Q: The target is a bacterial four helix bundle protein: MMQAKFEDLEIYQLAERLSDLVWDIVIKWDSFSRNTVGKQYVEAVDSVGSNISEGYGRGSFPDRSRFAKISRGSLFETVHWTKKSQRRNLLTDKEFNDIFEIIDILLPKLSSYINYLDENSKKKKSK

The starting design is a 63-residue minibinder: MKLDLRSVFPPESFDPELVERFVRENFRVAAEDDGESLAVEFPDDAAASAFFGFYFRELADRQ

Backbone model:
């Protein structure tokens, strides 16, 4: 099914929810944590949504798939910073769980989106 | 929902033993490992999310 714009994609909405959640957490950290872990964490999580939107603007199925795969890479980087943040006592147990609740939904849906794009790349060779 | 979990996870964080444990404990989830793919069919989105929740918690606990 065609989506009229990337803001209507569920994966984009989930990515933006994740970005907002991480932002709201990181801005409360002390200056050292924000400027080290926090900077990397926010950059990683914001890249999830930005790469979905970038791919959506490209038009071709292969290009959309490439950017969606980059987005999934950023999501795994977000997992990395989430685990490191918990290990460094920068996240409460509730914050950690809330973040993973979104990731646990987003990762399979993003992966399914990539499969859809890849299947359409093989079948129709969209221009 | 059908996913090739070997292609989803980065190689350094892929642990097929965790996949086997989940499949063993969840009778409605089917998996086929041919060495190049680890294809898993989840009956619905909630089952897929439950797997990823299980997987990430197991990885977090190993640190």
């Amino acid at each position: 099914m065609m989506q009229a714009k990337f803001e209507d994609l569920e994966i984009y909405q989930l990515a933006e929810r994740l970005s907002d959640l991480v932002w709201d957490i990181v801005i409360k950290w002390d200056s050292f944590s924000r400027n080290t872990v926090g900077k990397q964490y926010v950059e990683a999580v914001d890249s999830v949504g930005s790469n979905i939107s970038e791919g959506y603007g490209r038009g071709s199925f292969p290009d959309r798939s490439r950017f969606a795969k980059i987005s999934r890479g950023s999501l795994f980087e977000t997992v990395h910073w989430t685990k490191k943040s918990q290990r460094r006592n920068l996240l409460t147990d509730k914050e950690f769980n809330d973040i993973f609740e979104i990731i646990d939904i987003l990762l399979p849906k993003l992966s399914s989106y990539i499969n859809y794009l890849d299947e359409n790349s093989k079948k129709k060779k969209s221009k | 929902m059908k996913l090739d979990l070997r292609s989803v996870f980065p190689p350094e964080s892929f642990d097929p033993e965790l996949v086997e444990r989940f499949v063993r404990e969840n009778f409605r989830v089917a998996a086929e490992d041919d060495g190049e793919s680890l294809a898993v069919e989840f009956p619905d989105d909630a089952a897929a999310s439950a797997f990823f929740g299980f997987y990430f918690r197991e990885l977090a606990d190993r640190q």

Where does the binder sit?

A: It lies across a helical face of the target. The binder's first strand meets target P108, S111 and N115, and the following loop rests against target F76 and L107. Its second helix covers a largely hydrophobic surface running from target F76, V79 and F100 to P108, with charged D104 and K109 alongside. All the structures and binding effects here, however plausible, are computed rather than measured.

Q: Does the L3I+F52D variant retain less affinity for the target than the starting design?

A: Yes, it is predicted to retain far less. Binder L3 lies against target P108 and S111, and binder F52 against target D104, L107 and P108. The variant has no reliable bound structure. Aspartate probably hurts by replacing an aromatic ring with a negative charge beside target D104, though isoleucine's different branching may also matter. The starting design remains the parent, the best so far and the basis for the next variant.

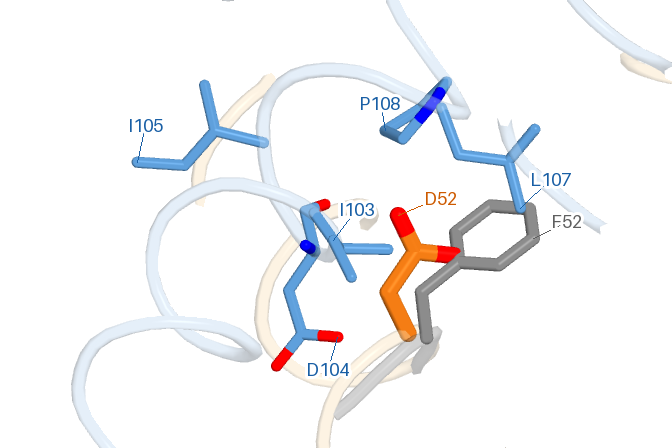
F52D laid onto the parent's pose near target D104, L107 and P108, with the old side chain gray, the new one orange and target residues blue. Dashes in these pictures mark polar contacts in a single prediction; a bond that most other predictions lack is treated as absent in the text.

Q: Would S7E+F27P bind the target less well than the parent?

A: No, it is predicted to bind far better, and it becomes the parent. Binder S7 only grazes target R72, whereas E7 forms a salt bridge and a backbone hydrogen bond with it. Binder loop position 27 has no lasting target contact as either residue. The new charge pair is the likelier explanation, but the two substitutions are not tested separately.

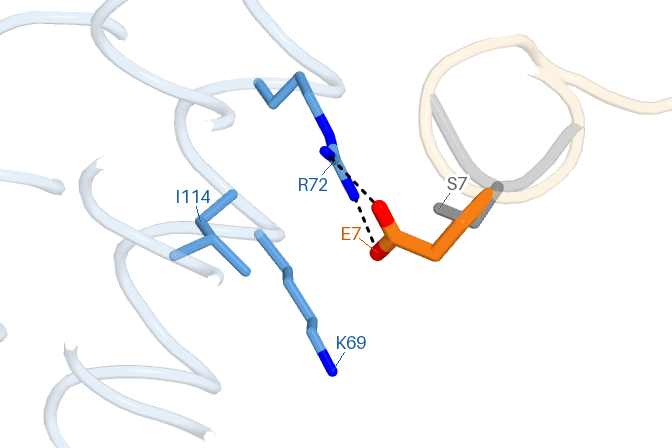
S7E with target K69, R72 and I114.

Q: Does V8L represent an improvement in binding?

A: No, a large predicted regression. In the parent, binder loop residue V8 rests against target L107; with leucine, the binder cannot be placed with confidence. Both side chains are hydrophobic, so the problem may be a space too tight for an extra carbon.

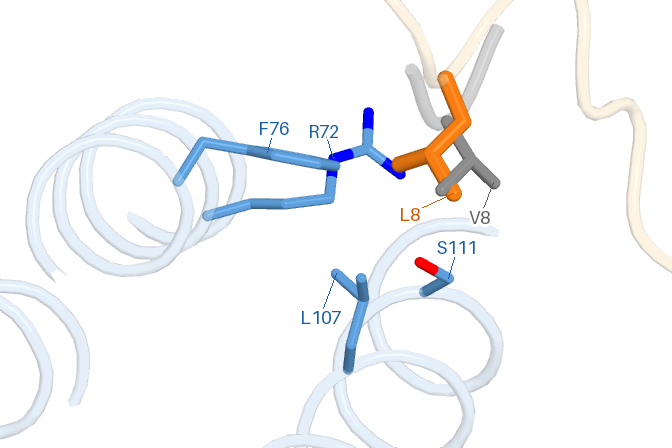
V8L laid onto the parent's pose near target R72, F76, L107 and S111.

Q: Does M1I+S49R retain less affinity than the parent?

A: Yes, its computed affinity is much lower. Binder M1 lies against target P108, while I1 only brushes target S112. On the second helix, binder S49 hydrogen-bonds to the backbone of target D104 and touches I105. R49 loses that bond, although it contacts both residues and forms a salt bridge with target E101. The new charge pair apparently cannot offset the losses, and either substitution could be responsible.

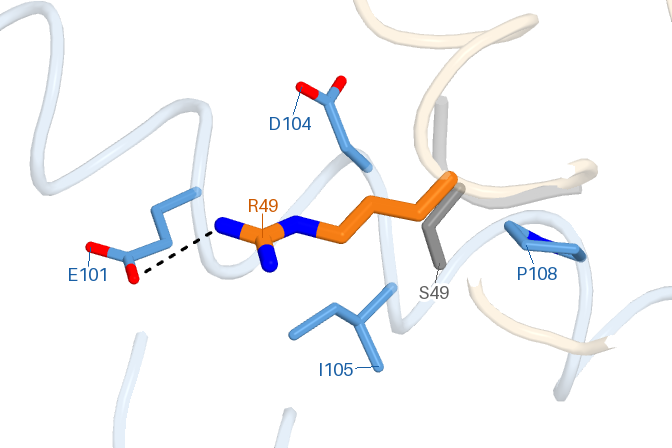
S49R with target E101, D104, I105 and P108.

Q: Would S49N+F52V bind less well than the parent?

A: Yes, far less well in the prediction, which yields no dependable pose. Valine is probably too short to replace binder F52 across target D104, L107 and P108. Asparagine may also disturb the hydrogen bond from binder S49 to the target backbone, so the loss cannot be assigned to one position.

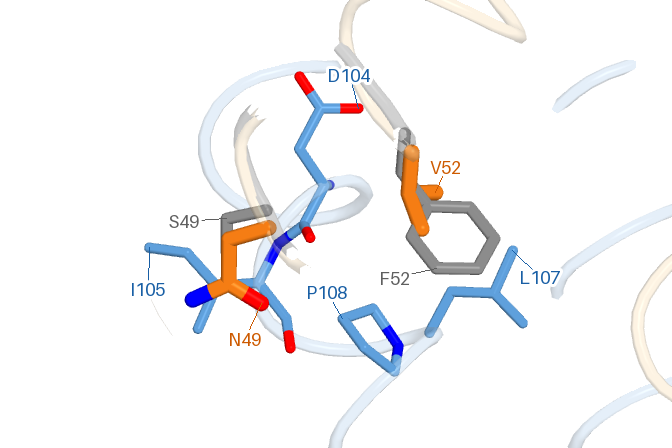
S49N+F52V laid onto the parent's pose near target D104, I105, L107 and P108.

Q: Is F56Y an improvement in binding?

A: No, it is a severe predicted regression. Binder F56, on the second helix, sits among target F76, V79, F100, I103 and L107, all hydrophobic. The variant's placement is uncertain. Tyrosine adds only a hydroxyl, but burying that polar group without a hydrogen-bond partner is likely to be costly.

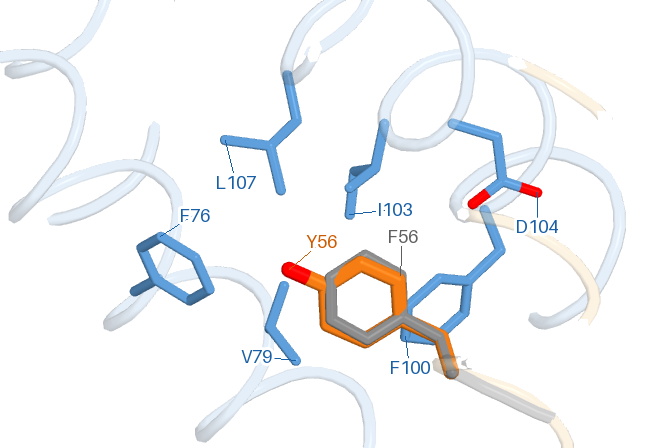
F56Y laid onto the parent's pose among target F76, V79, F100, I103 and L107.

Q: Does M1Q+D45T hold less affinity than the parent?

A: Yes, it is expected to hold far less, and no convincing complex emerges. In the parent, binder M1 contacts target P108, and binder D45, on the second helix, forms a salt bridge with target K109. Glutamine is more polar than methionine, and threonine lacks aspartate's charge, so either change or both could explain the drop.

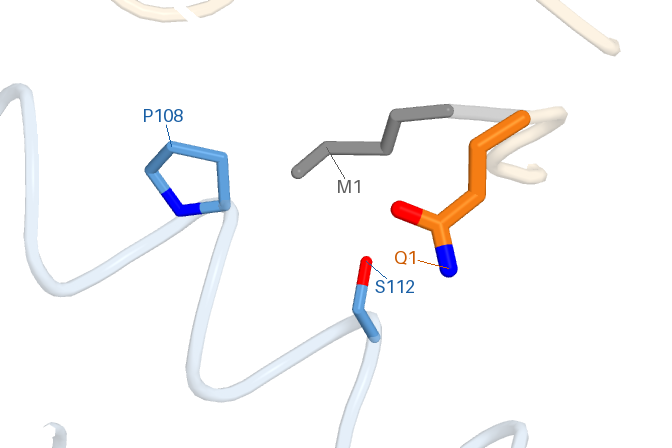
M1Q laid onto the parent's pose near target P108 and S112.

Q: Would E7Y bind less well than the parent?

A: Yes, modelled binding is far weaker, with no trustworthy pose. Binder E7 holds target R72 through a salt bridge and a backbone hydrogen bond. Bulky, neutral tyrosine cannot make that bridge, which supports the idea that a negative charge suits this position.

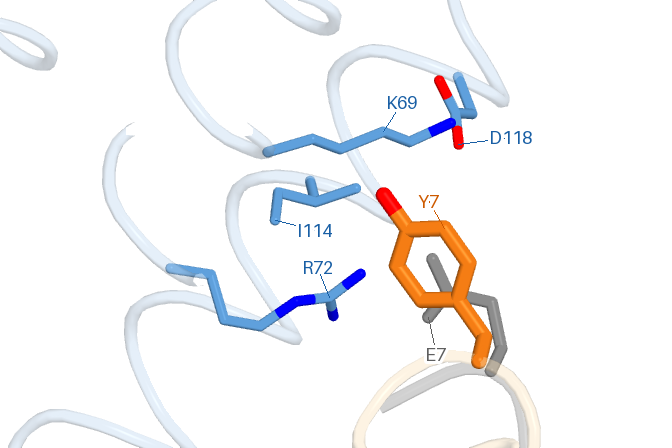
E7Y laid onto the parent's pose near target K69, R72, I114 and D118.

Q: Does Q63D represent an improvement?

A: No, predicted binding is about the same, so the parent stays. Q63, at the binder's C-terminus, only skims target R87, and D63 makes no consistent contact. This position seems too peripheral for the added charge to matter.

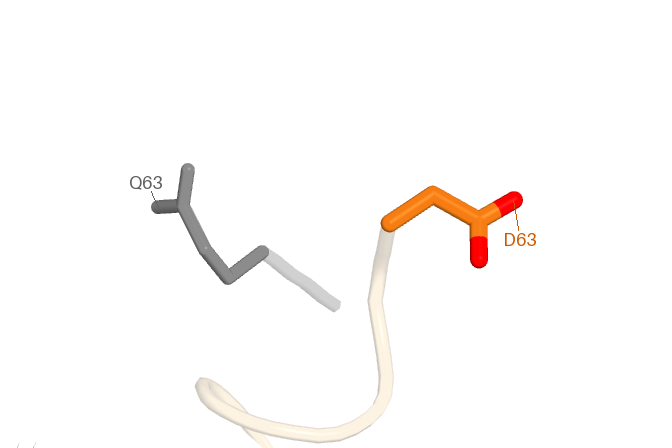
Q63D, with the parent laid onto the variant's pose and no target residue close enough to draw.

Q: Does S49Q+D61K retain less affinity than the parent?

A: No, it is predicted to hold more, and both substitutions carry forward. Binder Q49 gives up serine's hydrogen bond to the backbone of target D104, but lies against both D104 and I105. Binder position 61, also on the second helix, has no stable target contact before or after. Glutamine's longer reach may improve packing, or lysine may help indirectly through charge; the contacts do not settle which.

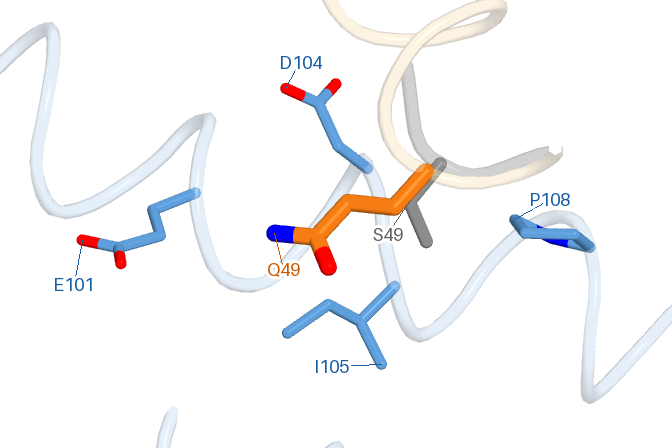
S49Q with target E101, D104, I105 and P108.

Q: Would V8W bind less well than this parent?

A: Yes, it is expected to bind far less well. The contact between binder V8 and target L107 gives way to an unresolved binding mode. Tryptophan, like leucine, is larger than valine, which strengthens the inference that room here is limited.

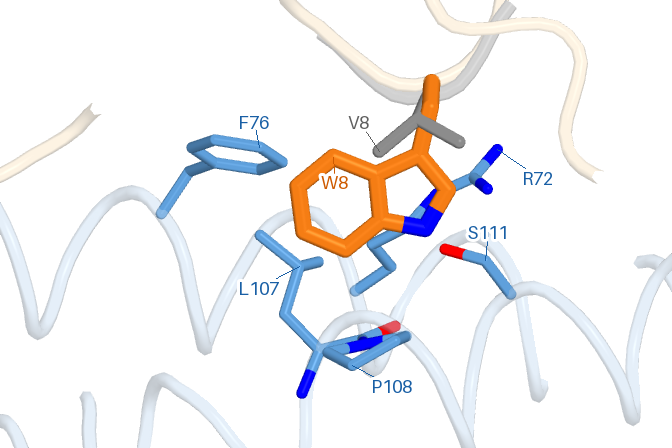
V8W laid onto the parent's pose near target R72, F76, L107 and S111.

Q: Does R57Y improve binding?

A: No, it brings a large computed regression and leaves the pose in doubt. Binder R57, on the second helix, makes only glancing contact with target N97 in the parent, which does not explain so large a loss. Its positive charge may matter near the target's acidic residues.

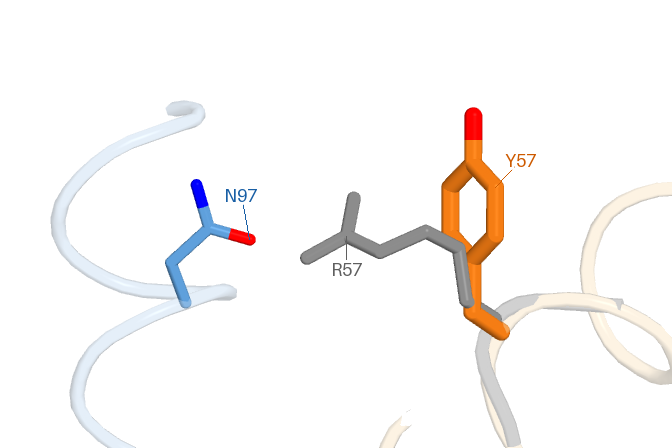
R57Y laid onto the parent's pose near target N97.

Q: Does Q49F retain less affinity than the parent?

A: Yes, far less by prediction. Binder Q49 rests against target D104 and I105, while the variant has no reliable placement. A rigid, nonpolar ring may fit this partly charged edge less well than a flexible, polar glutamine.

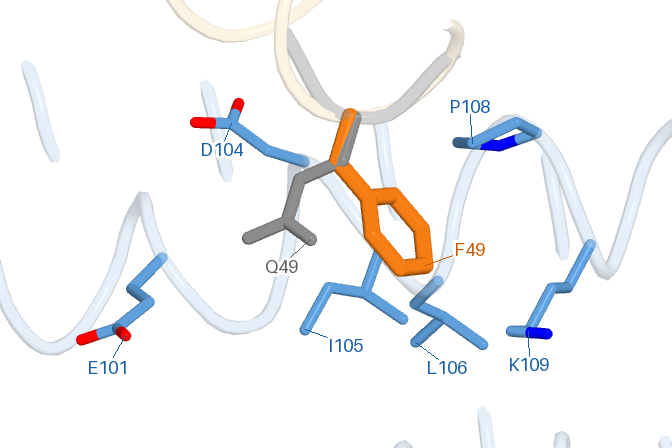
Q49F laid onto the parent's pose near target E101, D104, I105 and P108.

Q: Would F56D bind less well than the parent?

A: Yes, predicted binding is much weaker, and no credible complex forms. Aspartate removes the binder's ring from the patch of target F76, V79, F100, I103 and L107, offering a charge in its place. Together with F56Y, this suggests that the patch favors a wholly nonpolar side chain.

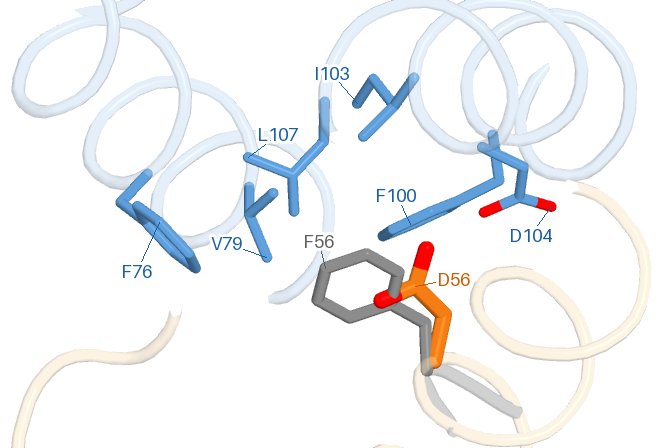
F56D laid onto the parent's pose among target F76, V79, F100, I103 and L107.

Q: Does A48I represent an improvement?

A: No, a predicted regression. Binder position 48, on the second helix, touches target P108 as either residue. Elsewhere, binder F9 gains contact with target L107, but binder K2 loses its backbone hydrogen bond to target N115, and binder Q49 loses contact with target D104. The bulkier isoleucine probably shifts how the binder sits.

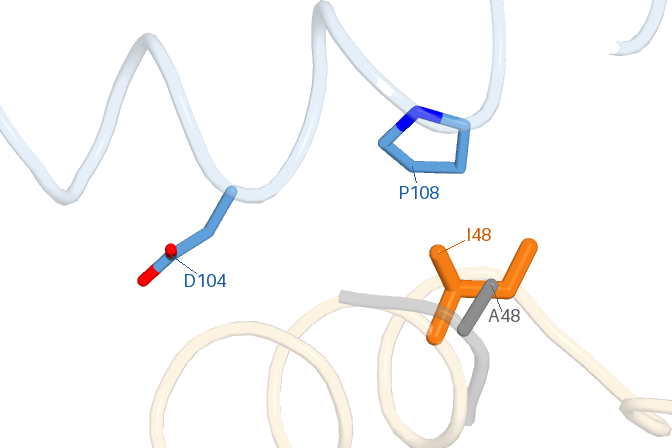
A48I with target D104 and P108.

Q: Does S13Y retain less affinity than the parent?

A: No, its predicted affinity is higher, and it becomes the parent. Binder loop residue S13 has no lasting target contact, whereas Y13 reaches target F76 and V79. The ring likely extends coverage of the hydrophobic patch from its rim, where the hydroxyl could stay exposed to water.

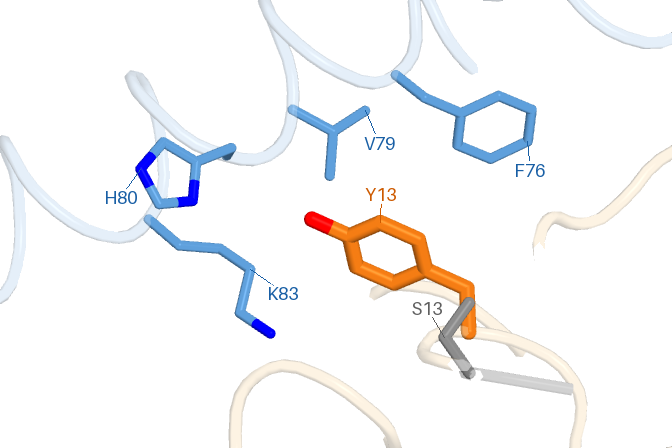
S13Y with target F76, V79, H80 and K83.

Q: Would P10S bind less well than the parent?

A: Yes, it is modelled to bind less well, so proline stays. Binder P10 lies against target F76, which S10 scarcely reaches. Proline rings often pair well with aromatic rings and also stiffen loops, and serine may give up both benefits.

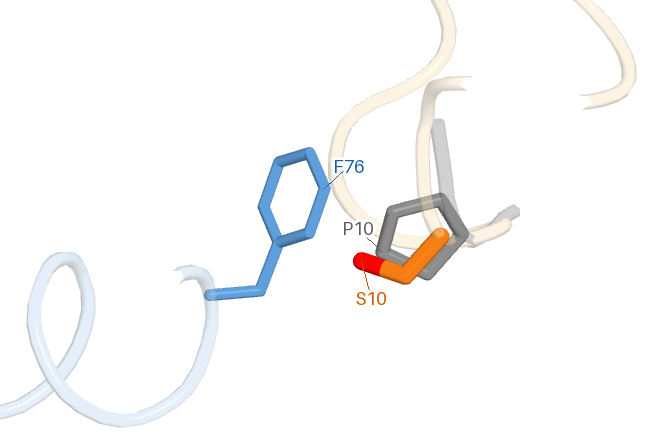
P10S with target F76.

Q: Which design ranks best overall?

A: The one carrying S7E+S13Y+F27P+S49Q+D61K. Its interface is confidently modelled, and it is predicted to bind far better than the start.

Its sequence is: MKLDLREVFPPEYFDPELVERFVRENPRVAAEDDGESLAVEFPDDAAAQAFFGFYFRELAKRQ

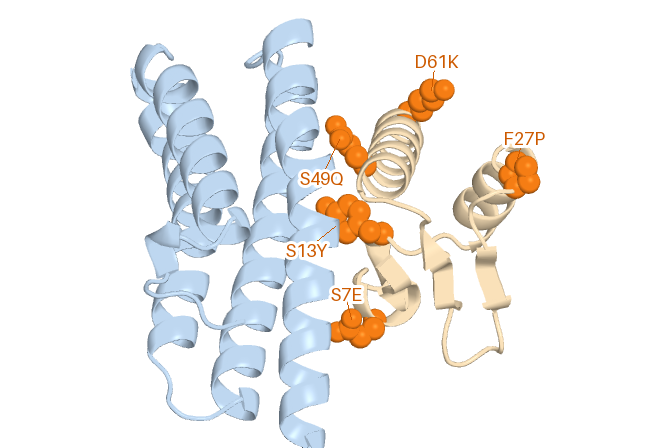
The whole final complex, with the target pale blue, the binder pale orange and side chains that differ from the start as orange spheres.

Q: What does this target want from a binder?

A: The predictions favor a nonpolar center, with binder F56 in the patch around target F76, V79 and F100, and binder F52 against target L107 and P108, although F52 is only ever changed alongside another residue. Rings at binder F9, P10 and Y13 gather around target F76, while binder M1 and L3 cover target P108. Small nonpolar side chains are preferred at binder V8 and A48.

Around that center, they favor complementary charges: binder E7 with target R72, binder D45 with target K109 and, in the final model, binder R57 with target D104. Binder K2 adds a backbone hydrogen bond to target N115. Flexible, polar glutamine appears to suit binder position 49, though its gain cannot be separated from D61K.

On the binder, the predictions argue against extra bulk at 8 or 48, polar groups at 56, losing the rings at 10 or 52, and aromatic replacements at 7, 49 or 57.